Substitutions in a minibinder against 8-oxo-dGTP diphosphatase

The target was 8-oxo-dGTP diphosphatase from Micrococcales.

Target sequence: MTVVAALLVDDLVRPTRLLAARRSAPPELAGCWEFPGGKVEPGEDLVQALRRELREELGTELTLGDRLPAPHEEGWPLTGAWRMHLWWAVPQHRPEPLEDHDALRWLAPEDLHSVPWLRTNVAIVTAVAQRMLAG

Starting binder sequence: NEEDEEDEDLIEQIEIALEEIKKAAKEPKTPKEIKKFAKAIRNVMRNFEEDIEDEDEEVEKYAEELIDEMLDVEENIKKRSEN

Backbone model:
């Protein structure tokens, strides 16, 4: 069970800002922040799913970077058997919250934890922040 | 049972975050980078402390031990800049 998401940044070489997206639904998750993305559909590979989701949710195409290394081959653990794979990317157009989100916020890496991320995303946010700070 | 699975999910998330913090702490850092890193660690600790408040006592105790390890990393990294 696979989810894909984008680490949307200002620059692939020296990222200084990352886009966080606040969920508008379902009611129990509304107001929590996440990496934009979604579930892989039948017949899609991971990058196809990623490009489709970002087009649908934020109205943008992607300049795609590397995949974020995960602690396991099957990806970053989420609830239950769900696993997430993430790619660094730069949006080719200004992102707009078209579906599933009601706010977008560009955050510096030291401030990434200043918004209430989905519980299952906090470890990923930690890894992302540390990689951006190292750089 | 769902509660037990959720507790294991929380502990796993804390363990992964701690390991990422430890890995990052090994890299050379300027004083400015140390300040940003320490702030990021404090924010991670606060987020997890809020999540463990309603957990079972054994889960809460273990989670607090892991968070204390994050505090140790923060304290040690800050000492590098105080030479």
């Amino acid at each position: 069970m696979t989810v894909v998401a984008a680490l949307l940044v200002d620059d692939l070489v020296r990222p200084t800002r990352l886009l966080a997206a606040r969920r508008s639904a379902p009611p129990e998750l509304a107001g929590c922040w996440e990496f934009p993305g979604g579930k892989v559909e039948p017949g899609e590979d991971l990058v196809q799913a990623l490009r489709r989701e970002l087009r649908e949710e934020l109205g943008t195409e992607l300049t795609l970077g590397d995949r974020l290394p995960a602690p396991h081959e099957e990806g970053w653990p989420l609830t239950g058997a769900w696993r997430m794979h993430l790619w660094w990317a730069v949006p080719q157009h200004r992102p707009e919250p078209l579906e599933d989100h009601d706010a977008l916020r560009w955050l510096a890496p030291e401030d990434l934890h200043s918004v209430p991320w989905l519980r299952t995303n906090v470890a990923i946010v930690t890894a992302v922040a540390q990689r951006m700070l190292a750089g | 049972n769902e509660e037990d699975e959720e507790d294991e999910d929380l502990i796993e998330q804390i363990e992964i975050a701690l390991e990422e913090i430890k890995k990052a702490a090994k890299e050379p850092k300027t004083p400015k980078e140390i300040k940003k890193f320490a702030k990021a660690i404090r924010n991670v600790m606060r987020n997890f402390e809020e999540d463990i408040e309603d957990e079972d006592e054994e889960v809460e105790k273990y989670a607090e031990e892991l968070i204390d390890e994050m505090l140790d990393v923060e304290e040690n990294i800050k000492k590098r800049s105080e030479n």

All structures and binding outcomes described here were computed, and none was measured.

Step 1. The substitution V44L was made in helix 2 of the starting binder, which served as the first reference. Val44 packed against target His113. Predicted affinity was essentially unchanged, and the reference was kept. Leu44 met the same histidine, so the larger side chain had found no new partner.

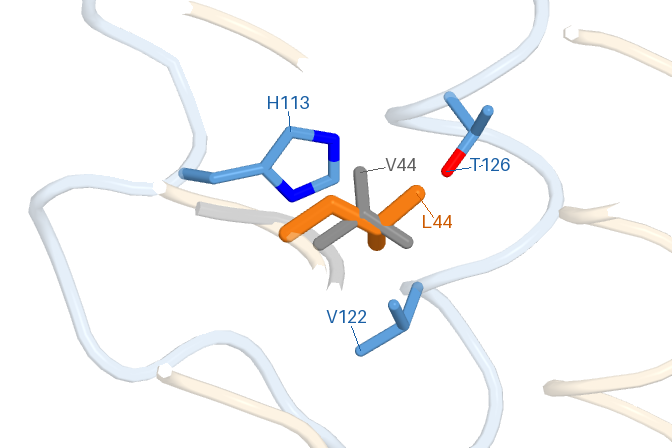
V44L near target His113, Val122 and Thr126, with the old side chain in gray, the new one in orange and target residues in blue. Dashes in these pictures mark polar contacts in a single prediction; only those that persist from model to model count as bonds in the text.

Step 2. L10E replaced a helix 1 leucine that rested on target Arg119. The calculation had no real preference, and the substitution was not retained. Glu10 and binder Asp51 both formed salt bridges with Arg119, but the pose shifted and binder Asn43 lost its hydrogen bond to the backbone of target Glu110. Gains and losses may have canceled.

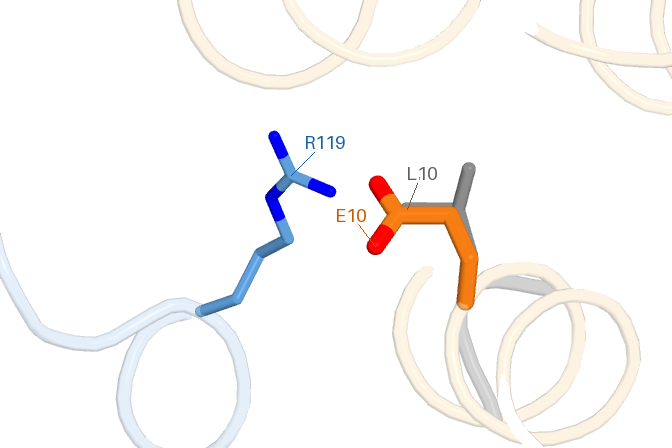
L10E beside target Arg119.

Step 3. E6A removed a helix 1 glutamate that packed on target Arg119 and formed a salt bridge with it. The variant was level with the reference by the score and was set aside. Ala6 made no lasting contact, suggesting that this ion pair contributed little, as is common for solvent-exposed charges.

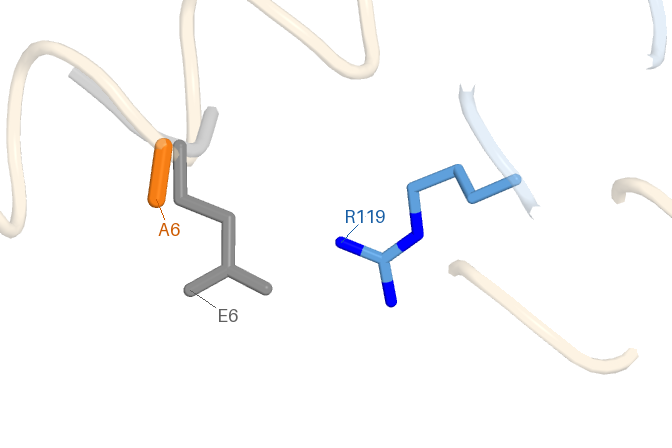
E6A beside target Arg119.

Step 4. E5Q and D9E were introduced together in helix 1. Glu5 had only grazed target Gly80, and Asp9 had grazed target Leu78, Thr79 and Gly80. The pair was expected to enhance affinity greatly and became the reference. Gln5 remained peripheral, whereas Glu9 packed on Thr79 and hydrogen-bonded to the Gly80 backbone. Binder Gln13 also gained backbone hydrogen bonds to target Thr120 and Ala123. The extra methylene of glutamate probably brought the carboxylate within reach, although neither substitution was tested alone.

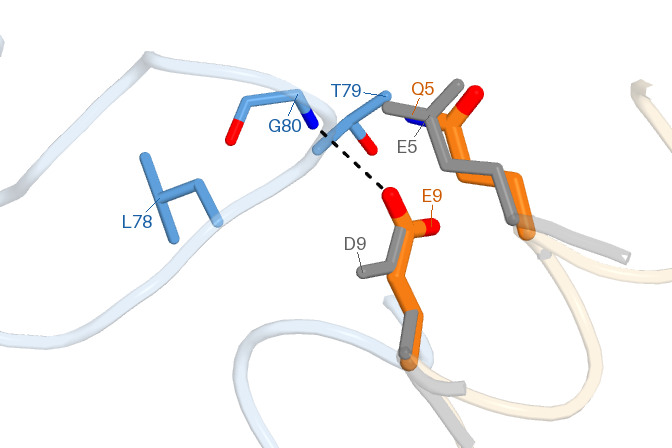
D9E and E5Q with target Leu78, Thr79 and Gly80.

Step 5. A24G in helix 1 was combined with A40F in helix 2. Ala24 packed on target Gln130, while Ala40 lay at the fringe of contact with target Glu110, His113, Gln130 and Leu133. Predicted affinity was higher, and both substitutions were carried forward. Gly24 largely withdrew from Gln130, but Phe40 packed against all of the alanine's neighbors as well as target Thr126 and Ala129. The ring plausibly filled a hollow that alanine had left open, though its effect was not separated from that of the glycine.

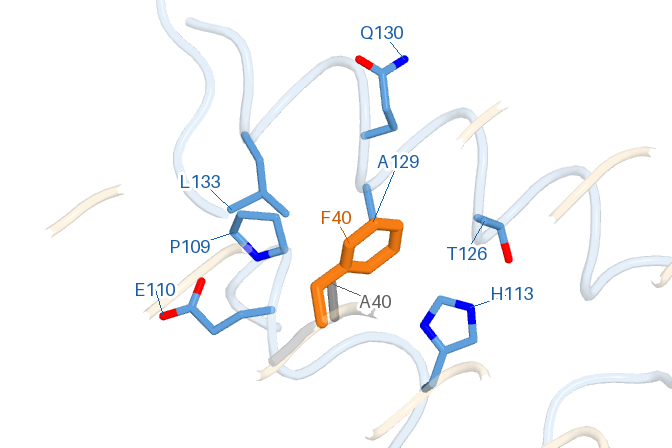
A40F among target Pro109, Glu110, His113, Thr126, Ala129, Gln130 and Leu133.

Step 6. E9S shortened the side chain that hydrogen-bonded to the backbone of target Gly80. The calculation strongly disfavored it, and Glu9 was kept. Ser9 had no stable contact, and binder Glu12 came away from target Pro77. Serine was probably too short to secure this part of helix 1 to the target.

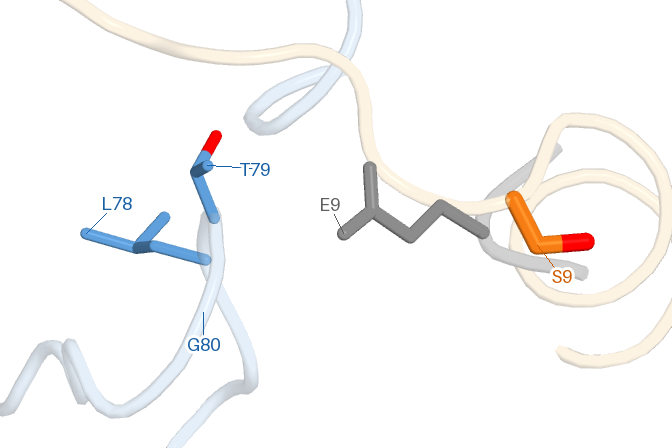
E9S near target Leu78, Thr79 and Gly80.

Step 7. A17T in helix 1 was paired with F40Q. Ala17 touched target Thr126, and Phe40 occupied the hollow between target His113 and the helix bearing Thr126. Predicted affinity hardly moved, so the reference stood. Thr17 added packing on target Ala123, while Gln40 kept the His113 contact and hydrogen-bonded to the Thr126 backbone. These interactions may have offset the lost aromatic packing, so a ring was not indispensable in this combination.

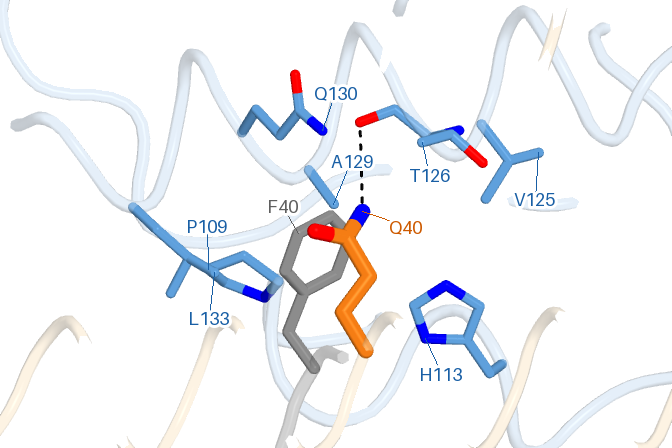
F40Q among target Pro109, His113, Val125, Thr126, Ala129, Gln130 and Leu133.

Step 8. Q13N and K39H altered one residue in each helix. Gln13 hydrogen-bonded to the backbone of target Thr120, Val122 and Ala123, and Lys39 formed a salt bridge with target Asp111. The variant was inferior by the score and was dropped. Asn13 merely packed on Ala123, and His39 packed on target Glu110 with no salt bridge. The shorter amide probably could not reach the backbone, but either substitution could have contributed.

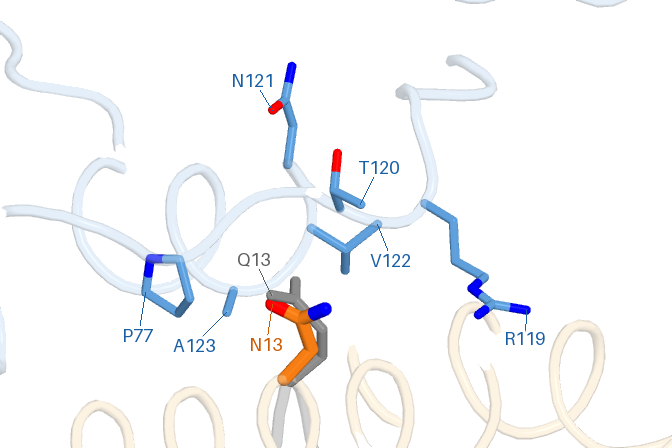
Q13N with target Pro77 and the stretch from Arg119 to Ala123.

Step 9. E9R reversed the charge of the binder residue bonded to the backbone of target Gly80. It was predicted to destabilize the complex severely and was not adopted. Arg9 hydrogen-bonded to the backbone of target Leu78 and Gly80, but lay close to target Arg83, and binder Glu12 again lost target Pro77. Repulsion between the arginines was a likely cause. Taken with aspartate and serine, this suggested that the site needed both reach and a compatible charge.

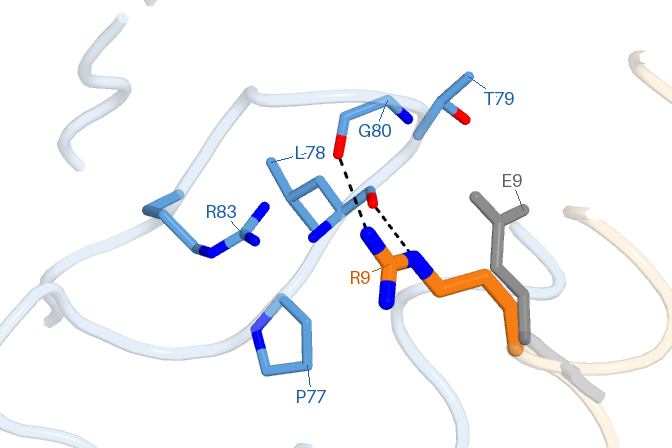
E9R with target Pro77, Leu78, Thr79, Gly80 and Arg83.

Step 10. E20G in helix 1 accompanied F37L in helix 2. Glu20 packed on target Thr126 and Ala127 and hydrogen-bonded to target Gln130, while Phe37 lay against target Leu133. Predicted affinity was far lower, and the reference was retained. The binder could not be placed reliably, so no contacts explained the result. Glycine removes packing and tends to loosen helices, but the loss could not be assigned to either substitution.

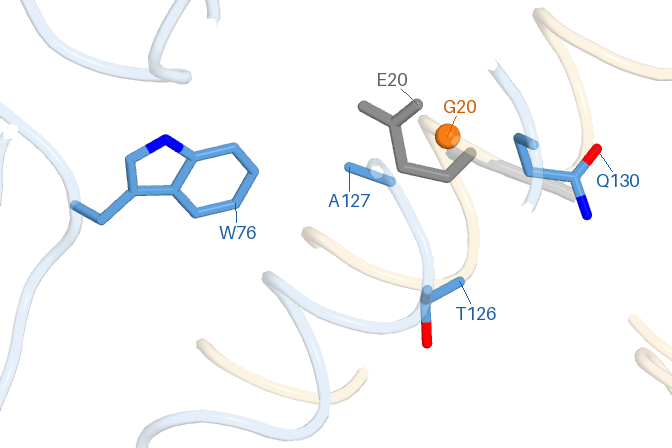
E20G near target Trp76, Thr126, Ala127 and Gln130.

Step 11. E9S and F40S placed serines where the binder had bonded to target Gly80 and filled the hollow beside target His113. The pair was expected to reduce affinity sharply and was discarded. Ser9 hydrogen-bonded to the backbone of target Leu78 instead, and Ser40 only brushed target His113, Ala129 and Leu133. Because E9S alone had been strongly disfavored, the cost of F40S remained uncertain.

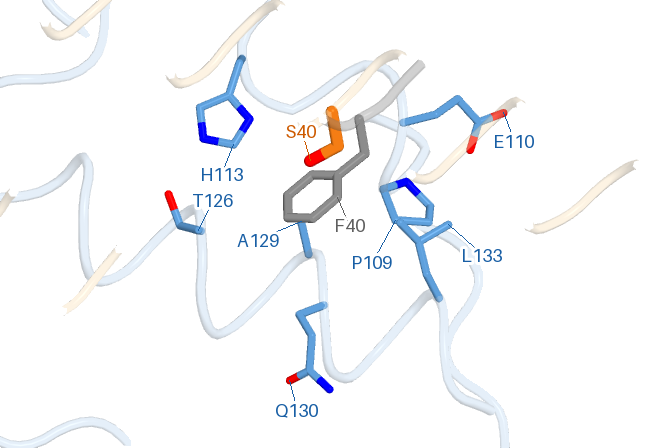
F40S among target Pro109, Glu110, His113, Thr126, Ala129, Gln130 and Leu133.

Step 12. K39F replaced the binder lysine paired with target Asp111. It was neither favored nor disfavored by the calculation, and Lys39 stayed. Phe39 made only glancing contact with target Glu110. The salt bridge therefore appeared dispensable, which pointed indirectly to Q13N as the costlier substitution in step 8.

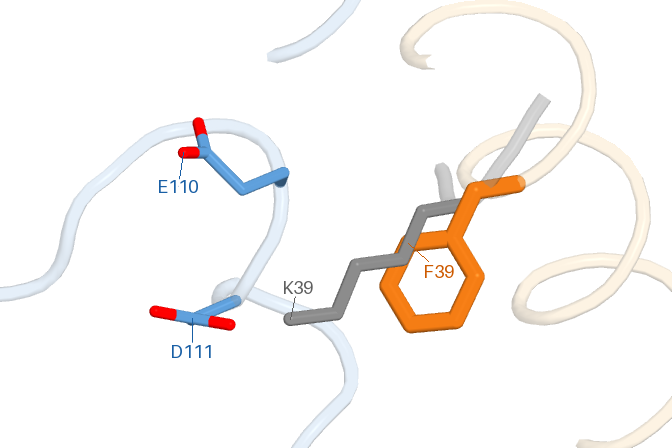
K39F beside target Glu110 and Asp111.

Step 13. E20L put an aliphatic side chain in place of the glutamate that contacted target Thr126, Ala127 and Gln130. This was predicted to destabilize the complex and was not kept. Leu20 preserved the packing, but its hydrogen bond with Gln130 involved backbone. In helix 2, Lys36, Phe37 and Lys39 lost contacts with target Glu110, Leu133 and Asp111, respectively, so the cost may have arisen partly away from the substituted site.

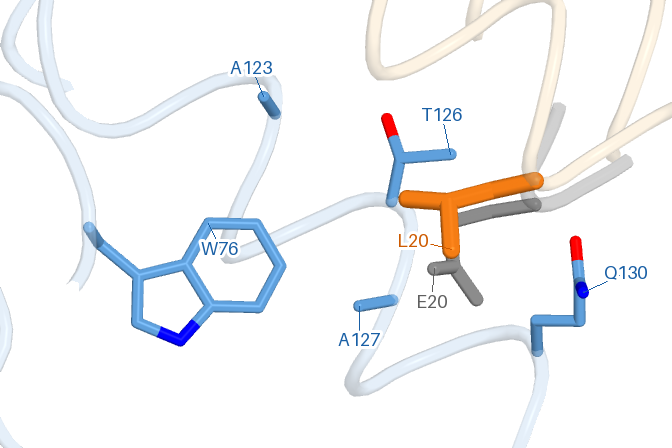
E20L with target Trp76, Ala123, Thr126, Ala127 and Gln130.

Step 14. E20Y exchanged the same glutamate, lying against target Thr126, Ala127 and Gln130, for an aromatic residue. Predicted affinity was about the same, leaving the reference in place. Tyr20 packed on target Trp76 and Ala127 but gave up Thr126 and Gln130, apparently an even trade.

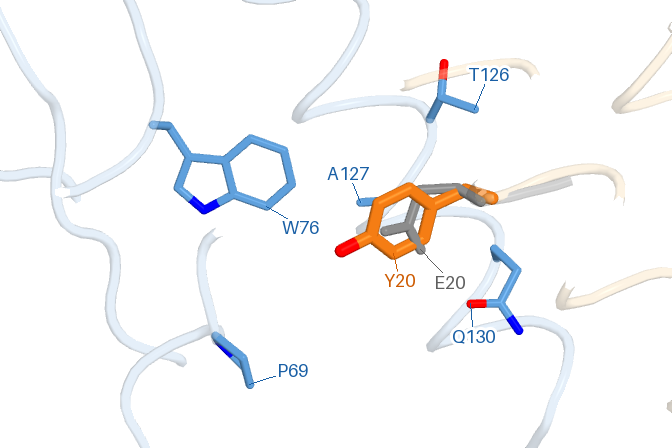
E20Y with target Pro69, Trp76, Thr126, Ala127 and Gln130.

Step 15. V44L was applied to the current reference, in which Val44 still packed on target His113. The variant was superior by the score and became the reference. Leu44 again touched only His113, while in helix 1 Glu9, Gln13 and Ile16 gained contacts with target Thr79, Pro77 and Pro71, respectively. Phe40 lost some packing. The contrast with step 1 was not explained by local contacts, although leucine may have seated the binder differently once Phe40 stood a helical turn away.

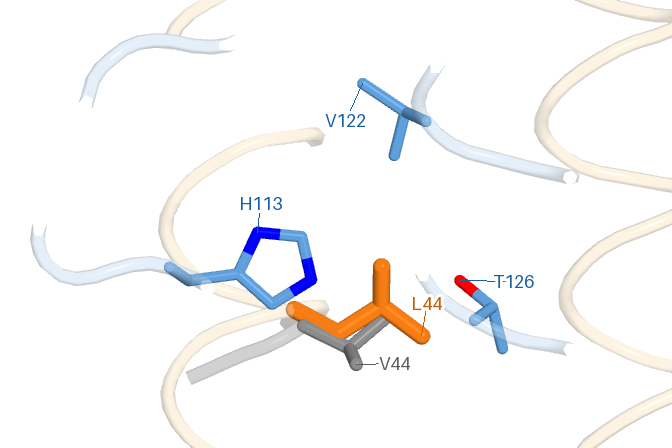
V44L near target His113, Val122 and Thr126.

Step 16. E20Y was made in the Leu44 reference, where Glu20 packed on target Trp76, Thr126 and Ala127, hydrogen-bonded to Gln130 and formed a salt bridge with Arg131. The calculation favored the substitution, and it was retained. Tyr20 lost the polar bonds but held all of the packing, including the Thr126 contact missing in step 14. Binder Lys23 and Glu27 engaged Gln130 instead. A ring spanning Trp76 and the target helix probably gave the advantage, with neighbors making up the polar loss.

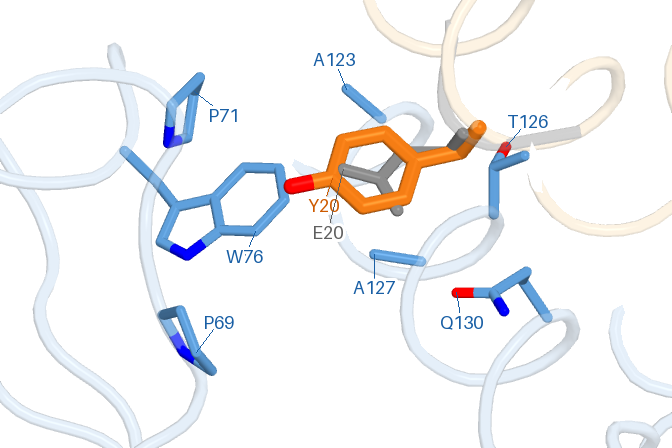
E20Y with target Pro69, Pro71, Trp76, Ala123, Thr126, Ala127 and Gln130.

The design from step 16 was the best overall. It carried E5Q, D9E, E20Y, A24G, A40F and V44L, had a confidently modelled interface, and was far superior to the starting binder in predicted affinity.

Final binder sequence: NEEDQEDEELIEQIEIALEYIKKGAKEPKTPKEIKKFAKFIRNLMRNFEEDIEDEDEEVEKYAEELIDEMLDVEENIKKRSEN

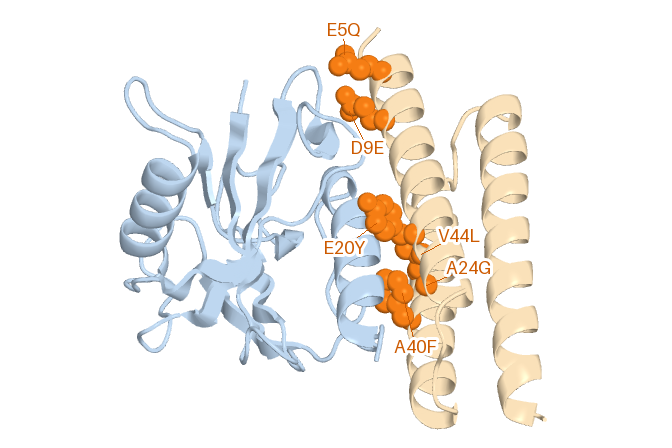
The final complex, with the target in pale blue, the binder in pale orange and side chains that differ from the start as orange spheres.

The predictions favored a binder whose helix 1 reached the target backbone through long polar side chains: glutamate at position 9 for Gly80 and, less certainly, glutamine at 13 for Thr120, Val122 and Ala123. In helix 2 they favored a sizable residue at 40, phenylalanine or possibly glutamine, between target His113 and Thr126. Leucine at 44 against His113 and tyrosine at 20 across target Trp76, Thr126 and Ala127 were favored only after other substitutions were in place, so a neutral substitution could merit retesting. Adding or removing salt bridges to target Arg119, or removing the one to Asp111, made little predicted difference. The calculation argued against serine at binder position 9, arginine there beside target Arg83, leucine at 20, and the pairs Q13N with K39H and E20G with F37L.